Biochemist: Which surface does the binder cover? The target is a PIN domain-containing protein from Thermococcus, possibly just one domain of it, and the binder is a 71-residue minibinder.

Target: MDSSVLLNVIFETELTERAVKLISLAEYPVISETVIDECVYVTLRRKASRKGVRSIYDLKRFLKREEGKALIRESNEDVLSVVASYGMEVVKDPDVFLALSLAERYGLLLHDAKILGSMVENGIRKLVTLDRDFEGIPLIEVIKENKNGE

Starting binder: RRRRSSRSPYLRELGITQEDLALYYFSEMIRRGFSARAIARVYRNSRKLARDLGDREAVRRLERIYRAYLQ

A model of the two together, with the target as the first chain:
């Protein structure tokens, strides 16, 4: 499960129905530690941005205040609520050498290569994502909303 | 570990379903004192999923847990 799907559920965008439908296609949805990390970070950045805290420098200072700590809790709860709502099993990040090799071979940023590596280590072939970066990778089948009967 | 046949999601191999895990998470979030907003969101989404899947028992269990939480 990629963060692009979860973030659209968390923030209730025009893509939320597509995201929920994509999650529903997974008979047993799985999410990696890297995806949770990314979702929490992006959720926190967006919530902070709505409060006028936009740079990473300002964010780090804001997070030391009680209001910032409350925003961390809110962001954590938003991500965990989605994981809980859909009964997602959390899997460990992959061996680092596998992730680095996959990044080089397929032209991926390391966080995407970690998602792929977790899939390889757990025998998962089907990736639910709204992100195009995983297209064309022969190790996986990208599950998209645009397929009939899926 | 084998490439393709390495461990599948471990809870699935133990016979733990998605619905079992969702109920476990819901109960744990209540026990750990998550916000009422978060608990209501999980309840709404989990109940909708269970109903869409036709799992009447999961719906009843979710409703029982949530009703007790509201007490």
């Amino acid at each position: 499960m990629d963060s692009s799907v979860l973030l659209n559920v968390i923030f209730e965008t025009e893509l939320t129905e597509r995201a929920v439908k994509l999650i529903s296609l997974a008979e047993y949805p799985v999410i990696s530690e890297t995806v949770i990390d990314e979702c929490v970070y992006v959720t926190l950045r967006r919530k902070a941005s709505r409060k006028g805290v936009r740079s990473i420098y300002d964010l780090k200072r804001f997070l030391k205040r009680e209001e910032g700590k409350a925003l961390i809790r809110e962001s954590n709860e938003d991500v965990l609520s989605v994981v809980a709502s859909y009964g997602m099993e959390v899997v460990k990040d992959p061996d680092v050498f596998l992730a680095l090799s996959l990044a080089e071979r397929y032209g991926l940023l390391l966080h995407d290569a970690k998602i792929l590596g977790s899939m390889v280590e757990n025998g998962i072939r089907k990736l639910v994502t709204l992100d195009r970066d995983f297209e064309g990778i022969p190790l996986i089948e990208v599950i998209k909303e645009n397929k009939n009967g899926e | 570990r084998r490439r393709r046949s390495s461990r599948s999601p471990y809870l699935r191999e133990l016979g733990i379903t998605q619905e079992d895990l969702a109920l476990y998470y819901f109960s744990e979030m209540i026990r750990r004192g998550f916000s009422a907003r978060a608990i209501a969101r999980v309840y709404r989404n989990s109940r909708k999923l269970a109903r869409d899947l036709g799992d009447r028992e999961a719906v009843r269990r979710l409703e029982r847990i949530y009703r007790a939480y509201l007490q």

Structural biologist: It covers the target helix running from about Arg73 to Tyr86, the loop and strand that follow, and the neighbouring Tyr28 and Pro29. Every structure and binding effect here is a computed estimate, presumably reasonable but not measured. Each step edits the template, meaning the best binder so far.

Biochemist: What do p.Arg7Tyr, p.Ser8Gly and p.Met29Leu do?

Structural biologist: The modelled interface improves, so they enter the template. In the binder's opening loop, Tyr7 rests on target Val90, where arginine had no steady partner, and Gly8 skims the same strand. In helix 2, Leu29 packs against target Ala84, which methionine only grazed. Added nonpolar contact may explain the gain, though no edit is isolated.

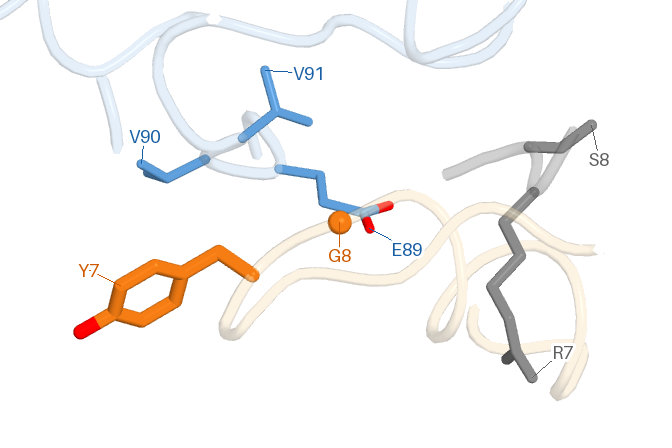
Binder edits p.Ser8Gly and p.Arg7Tyr near target Glu89, Val90 and Val91, with old side chains gray, new ones orange and target residues blue. Throughout, dashed lines are the polar contacts of just the one model drawn; only those that persist from model to model count as bonds in the text.

Biochemist: And p.Pro9Leu, p.Arg44Ile and p.Asn45Ser?

Structural biologist: They are predicted to impair binding. Leu9 finds target Val30, but in helix 3, Ile44 has no steady partner and Ser45 only brushes target Ser85. Asparagine lay against both that residue and target Tyr86, so serine may be too short.

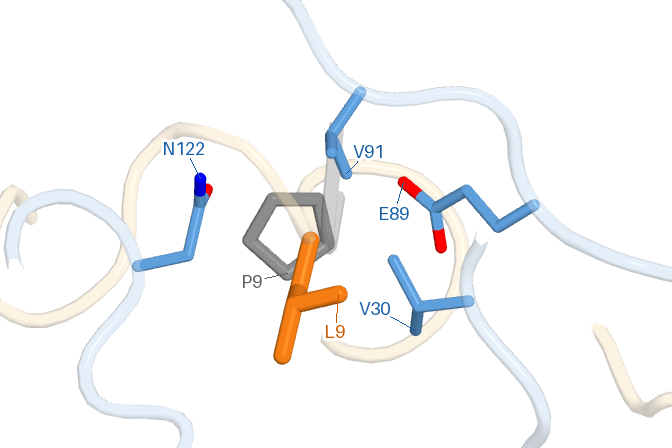
Edit p.Pro9Leu with target Val30, Glu89, Val91 and Asn122.

Biochemist: How about p.Leu11Phe, p.Phe34Ala and p.Ala38Phe?

Structural biologist: These are predicted to be strongly deleterious, and no reliable pose emerges. Binder Leu11 lay on target Glu89, and loop residue Phe34 covered target Glu77 and Leu80. Removing that ring while adding bulk at nearby position 38 could spoil the fit against the target helix.

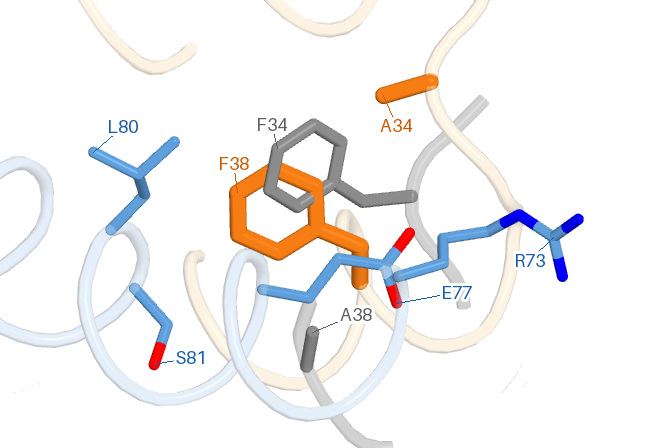
Edits p.Ala38Phe and p.Phe34Ala with target Arg73, Glu77, Leu80 and Ser81.

Biochemist: What follows from p.Leu14Arg, p.Asn45Ile and p.Ser46Ala?

Structural biologist: The set is predicted to improve binding and is carried forward. Ile45 offers target Ser85 and Tyr86 a more hydrophobic surface than asparagine did, which may suit the aromatic ring. Ala46 gives up serine's hydrogen bond to the target Ser85 backbone, and position 14 stays out of contact. Binder Arg12 gains a backbone hydrogen bond to target Glu89.

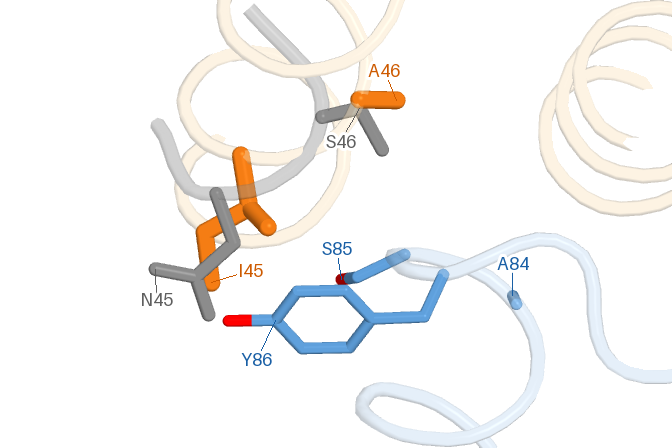
Edits p.Asn45Ile and p.Ser46Ala beside target Ala84, Ser85 and Tyr86.

Biochemist: Suppose we take p.Tyr43Phe, p.Asp52Glu and p.Arg56Pro?

Structural biologist: The modelled interface deteriorates sharply. These positions, in helices 3 and 4, make no steady contact with the target before or after, so the contacts offer no explanation.

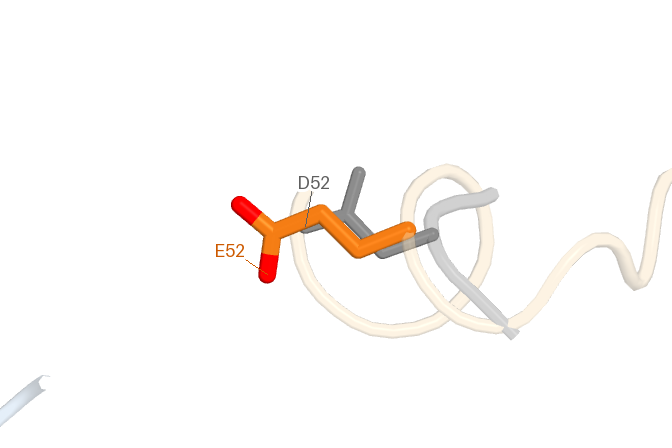
Edit p.Asp52Glu, with no target residue near enough to draw.

Biochemist: And p.Tyr43Phe and p.Arg56Pro with p.Glu19Pro instead?

Structural biologist: That combination is predicted to be neutral, and the template stands. Again, none engages the target. The comparison casts suspicion on p.Asp52Glu in the previous step, although Pro19 might instead be compensating for the shared edits.

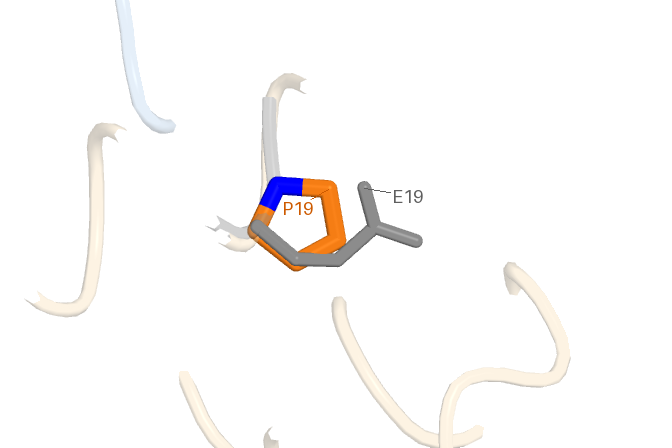
Edit p.Glu19Pro, with no target residue within drawing range.

Biochemist: What happens with p.Ala22Leu, p.Tyr25Ser and p.Val42Thr?

Structural biologist: They are predicted to impair binding severely, and the pose shifts. From helix 2, Tyr25 spanned target Val83, Ala84, Gly87 and Met88, hydrogen bonding to the Met88 backbone; serine retains only Ala84. Leu22 presses on target Tyr86 and Gly87, while Thr42 trades target Ser81 for Ser85. Losing the broad ring and its far-reaching hydroxyl is a plausible cause.

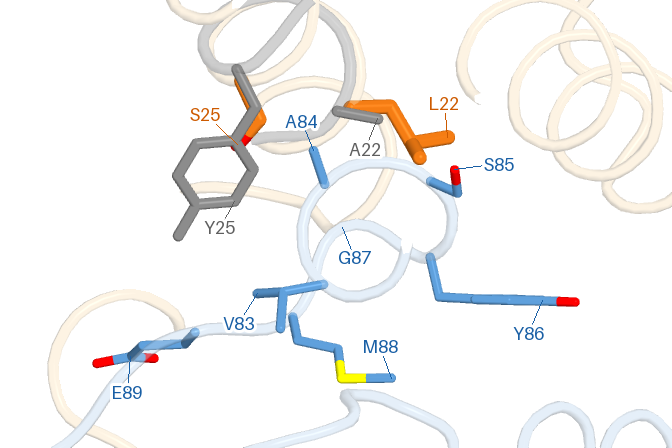
Edits p.Tyr25Ser and p.Ala22Leu along target Val83 to Glu89.

Biochemist: How do p.Tyr7Asp, p.Pro9Lys and p.Val42Ile fare?

Structural biologist: The modelled interface deteriorates. Ile42 keeps valine's packing on target Ser81 and Ala84. However, Asp7 loses tyrosine's light contact near target Asn122, Lys9 leaves target Val30, and binder Tyr10 and Arg12 lose backbone bonds to target Glu89. That suggests trouble around the opening loop.

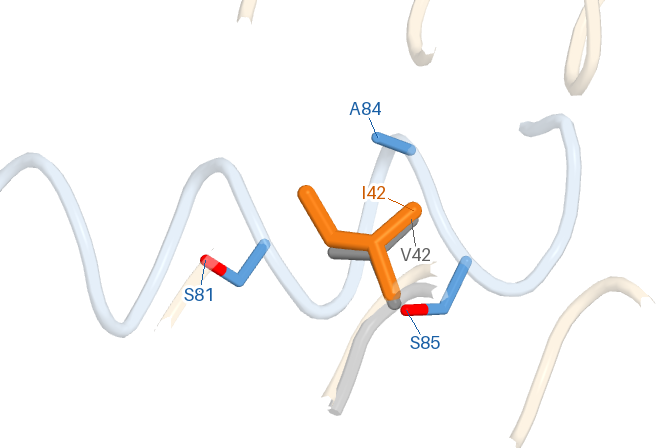
Edit p.Val42Ile beside target Ser81, Ala84 and Ser85.

Biochemist: What of p.Tyr7Arg, p.Arg41Pro and p.Ile45Val?

Structural biologist: A strongly deleterious effect is predicted, with no dependable placement of the binder. Arg41 hydrogen bonded to the backbone of target Val9. Proline cannot do that and may distort helix 3, while valine offers target Tyr86 less surface than isoleucine.

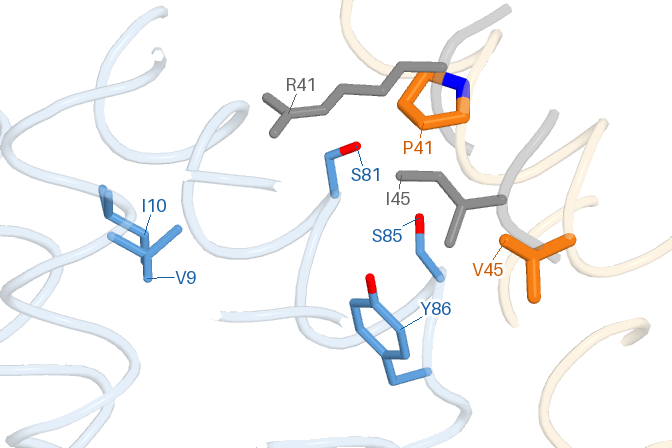
Edits p.Arg41Pro and p.Ile45Val with target Val9, Ile10, Ser81, Ser85 and Tyr86.

Biochemist: Consider p.Gln18Leu, p.Phe34His and p.Ile45Ala.

Structural biologist: Binding is predicted to be greatly impaired, and the pose becomes uncertain. Gln18, in helix 2, lay on target Pro29 and Gly87 and hydrogen bonded to the target Tyr86 backbone, which leucine's side chain cannot do. His34 is more polar and Ala45 smaller than the packing residues they replace, so any of these could matter.

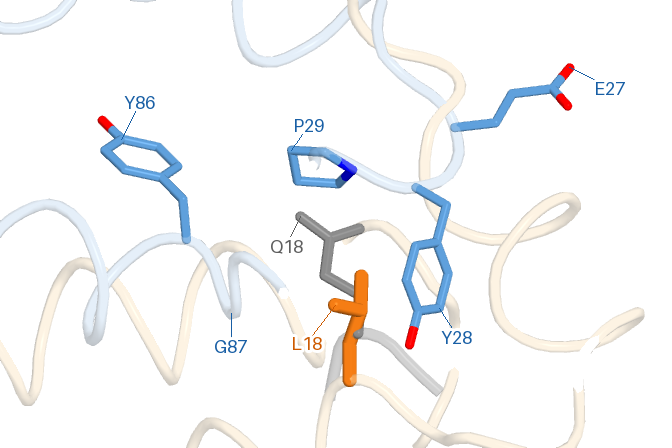
Edit p.Gln18Leu overlaid near target Tyr28, Pro29, Tyr86 and Gly87.

Biochemist: What about p.Tyr7Trp, p.Arg12Leu and p.Ala38Gly?

Structural biologist: Here the modelled interface deteriorates markedly. In helix 1, Leu12 still lies against target Tyr28, but the backbone bonds Arg12 made to target Tyr28 and Glu89 disappear, as do those from binder Leu11 and Ile16. Trp7 and Gly38 make only glancing contact. This segment's backbone may no longer sit suitably.

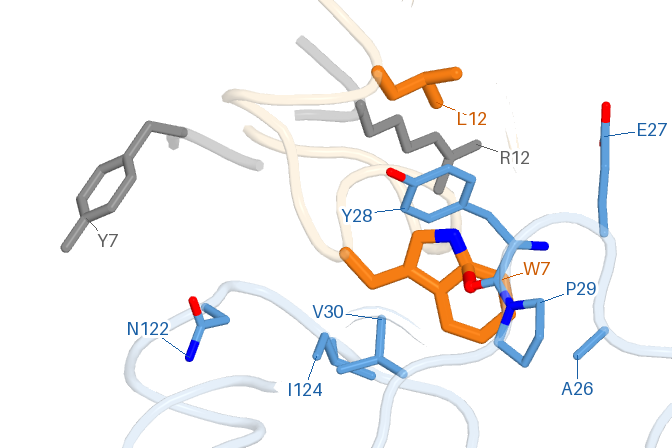
Edits p.Tyr7Trp and p.Arg12Leu near target Tyr28, Val30 and Asn122.

Biochemist: And p.Arg12Lys, p.Ala22Glu and p.Ala46Asn?

Structural biologist: Together they are predicted to be highly deleterious, leaving no trustworthy pose. Lysine keeps the charge but lacks arginine's flat guanidinium group, which may suit the ring of target Tyr28. Both alanines sat close to target Ser85, where larger polar groups might not fit.

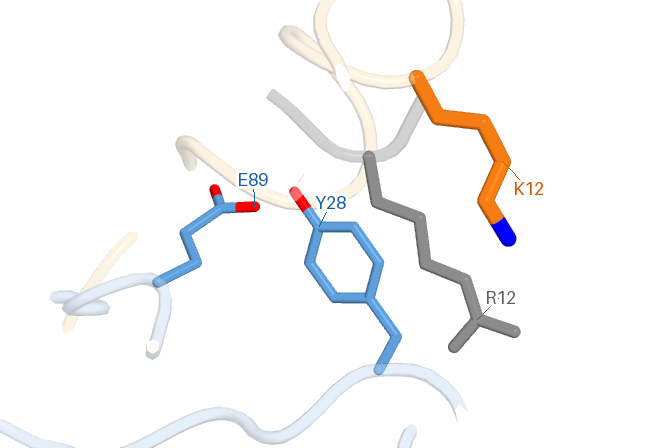
Edit p.Arg12Lys overlaid beside target Tyr28 and Glu89.

Biochemist: Where do p.Arg12Asn, p.Arg41Trp and p.Ile45Met lead?

Structural biologist: To a large predicted impairment of binding. Asn12 holds on to target Tyr28 but not Glu89. Trp41 exchanges a hydrogen bond for packing on target Val9, Ser81 and Val82, and Met45 loses target Tyr86. The added bulk apparently fails to make up for those losses.

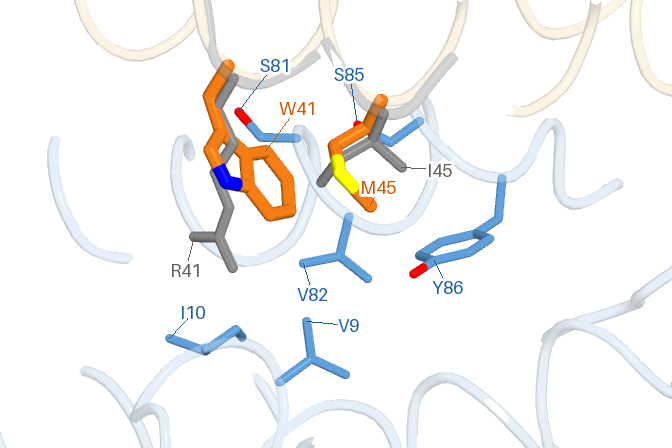
Edits p.Arg41Trp and p.Ile45Met with target Val9, Ser81, Val82, Ser85 and Tyr86.

Biochemist: What comes of p.Ala22Leu, p.Arg41Gln and p.Ala46Met?

Structural biologist: The modelled interface deteriorates substantially. Gln41 loses the bond to target Val9 and finds no replacement. Leu22 meets target Tyr86 and Gly87, and Met46 meets target Ala84 and Ser85, yet binder Tyr10 and Arg12 lose their backbone bonds to target Glu89. Larger side chains at these alanine sites may nudge the binder out of alignment.

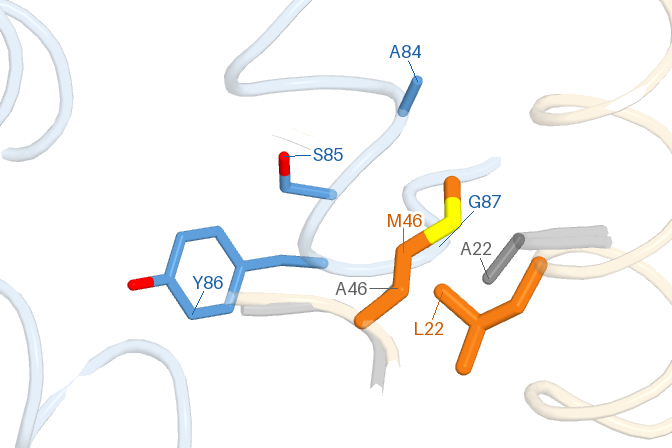
Edits p.Ala22Leu and p.Ala46Met along target Ala84 to Gly87.

Biochemist: How about p.Ser6Arg, p.Thr17Ser and p.Leu29Phe?

Structural biologist: They are predicted to be deleterious. Arg6 gains a salt bridge to target Glu27, Ser17 still skims target Tyr28, and Phe29 extends beyond target Ala84 to Leu80 and Ser81. But backbone bonds from binder Gly33 to target Arg73 and binder Arg12 to target Glu89 vanish, so the new contacts may cost better ones.

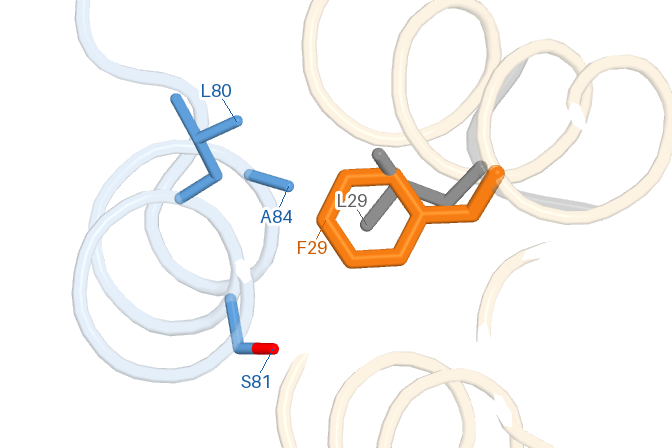
Edit p.Leu29Phe against target Leu80, Ser81 and Ala84.

Biochemist: What do p.Arg2Pro, p.Glu19Pro and p.Ala50Phe do?

Structural biologist: They are predicted to be beneficial and join the template. None has a steady target contact, old or new. Elsewhere, binder Arg37 and Arg41 form salt bridges with target Asp78, and Arg41 leaves target Val9. Pairing with that acidic residue may help, but the contacts do not show how the edits bring it about.

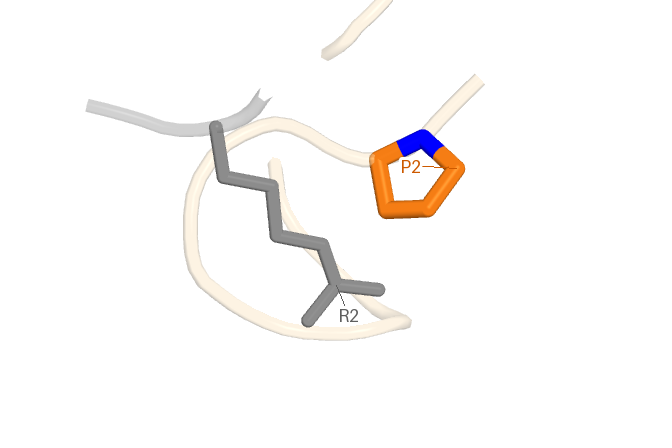
Edit p.Arg2Pro, with no target residue close enough to show.

Biochemist: And the reversions p.Pro19Glu, p.Ile45Asn and p.Ala46Ser?

Structural biologist: The predicted effect is neutral, so the template stays. Glu19 remains out of contact, Asn45 covers target Ser85 and Tyr86 as isoleucine did, and Ser46 regains its bond to the target Ser85 backbone. Binder Arg41 moves from target Asp78 back to Val9 and Ile10. Neither isoleucine at 45 nor that salt bridge therefore looks essential.

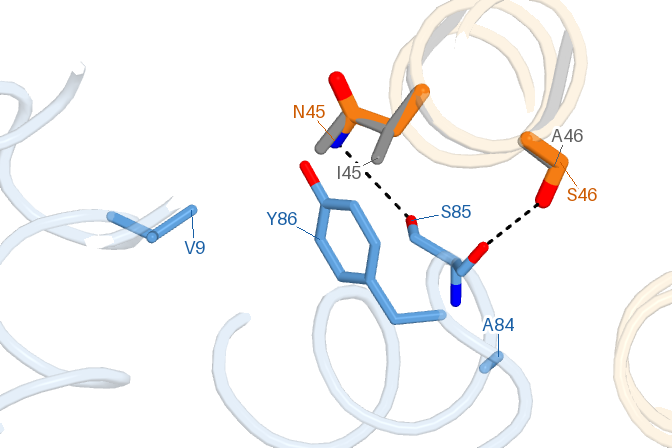
Edits p.Ile45Asn and p.Ala46Ser with target Val9, Ala84, Ser85 and Tyr86.

Biochemist: What about p.Pro9Asn, p.Leu21Asn and p.Val42Ser?

Structural biologist: These are predicted to impair binding heavily. Asn9 loses proline's contact with target Asn122. In helix 2, Asn21 bonds to the target Gly87 backbone but gives up leucine's packing on target Glu89. Ser42 bonds to target Ser85 instead of packing on Ser81 and Ala84. Backbone bonds from binder residues 10 to 12 also go, so the new polar contacts seem a poor exchange.

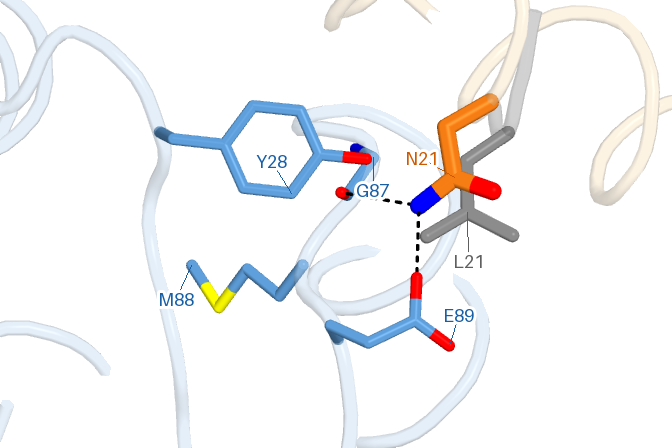
Edit p.Leu21Asn near target Tyr28, Gly87, Met88 and Glu89.

Biochemist: Which design is best overall?

Structural biologist: The template from step 16, which also carries the edits of steps 1 and 4. Its modelled interface is confidently predicted and greatly improved over the start.

Final binder: RPRRSSYGPYLRERGITQPDLALYYFSELIRRGFSARAIARVYRIARKLFRDLGDREAVRRLERIYRAYLQ

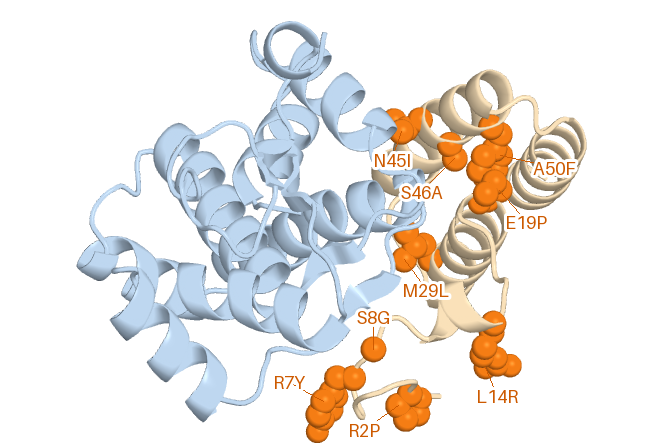
The whole final complex, with the target pale blue, the binder pale orange and side chains that differ from the start as orange spheres.

Biochemist: So what does this target want from a binder?

Structural biologist: With the caveat that edits always came in groups, the predictions favor backbone hydrogen bonds from binder residues 10 to 12 to target Glu89, with Arg12 lying on target Tyr28. Binder Gln18 and Tyr25 supply side chains able both to pack and to reach the target backbone at Tyr86 and Met88.

They also favor hydrophobic binder residues: Leu21 on target Gly87 and Glu89, Leu29 and Val42 around target Ala84, and Phe34 on target Leu80. Position 45 suits a side chain that reaches target Tyr86, either isoleucine or asparagine. Binder Arg37 and Arg41 complement the acidic patch around target Asp78.

Positions 22 and 46 seem best kept small. The predictions argue against replacing Pro9, Arg12 or Arg41, swapping packing residues for small polar ones, and adding contacts at the expense of the backbone hydrogen bonds.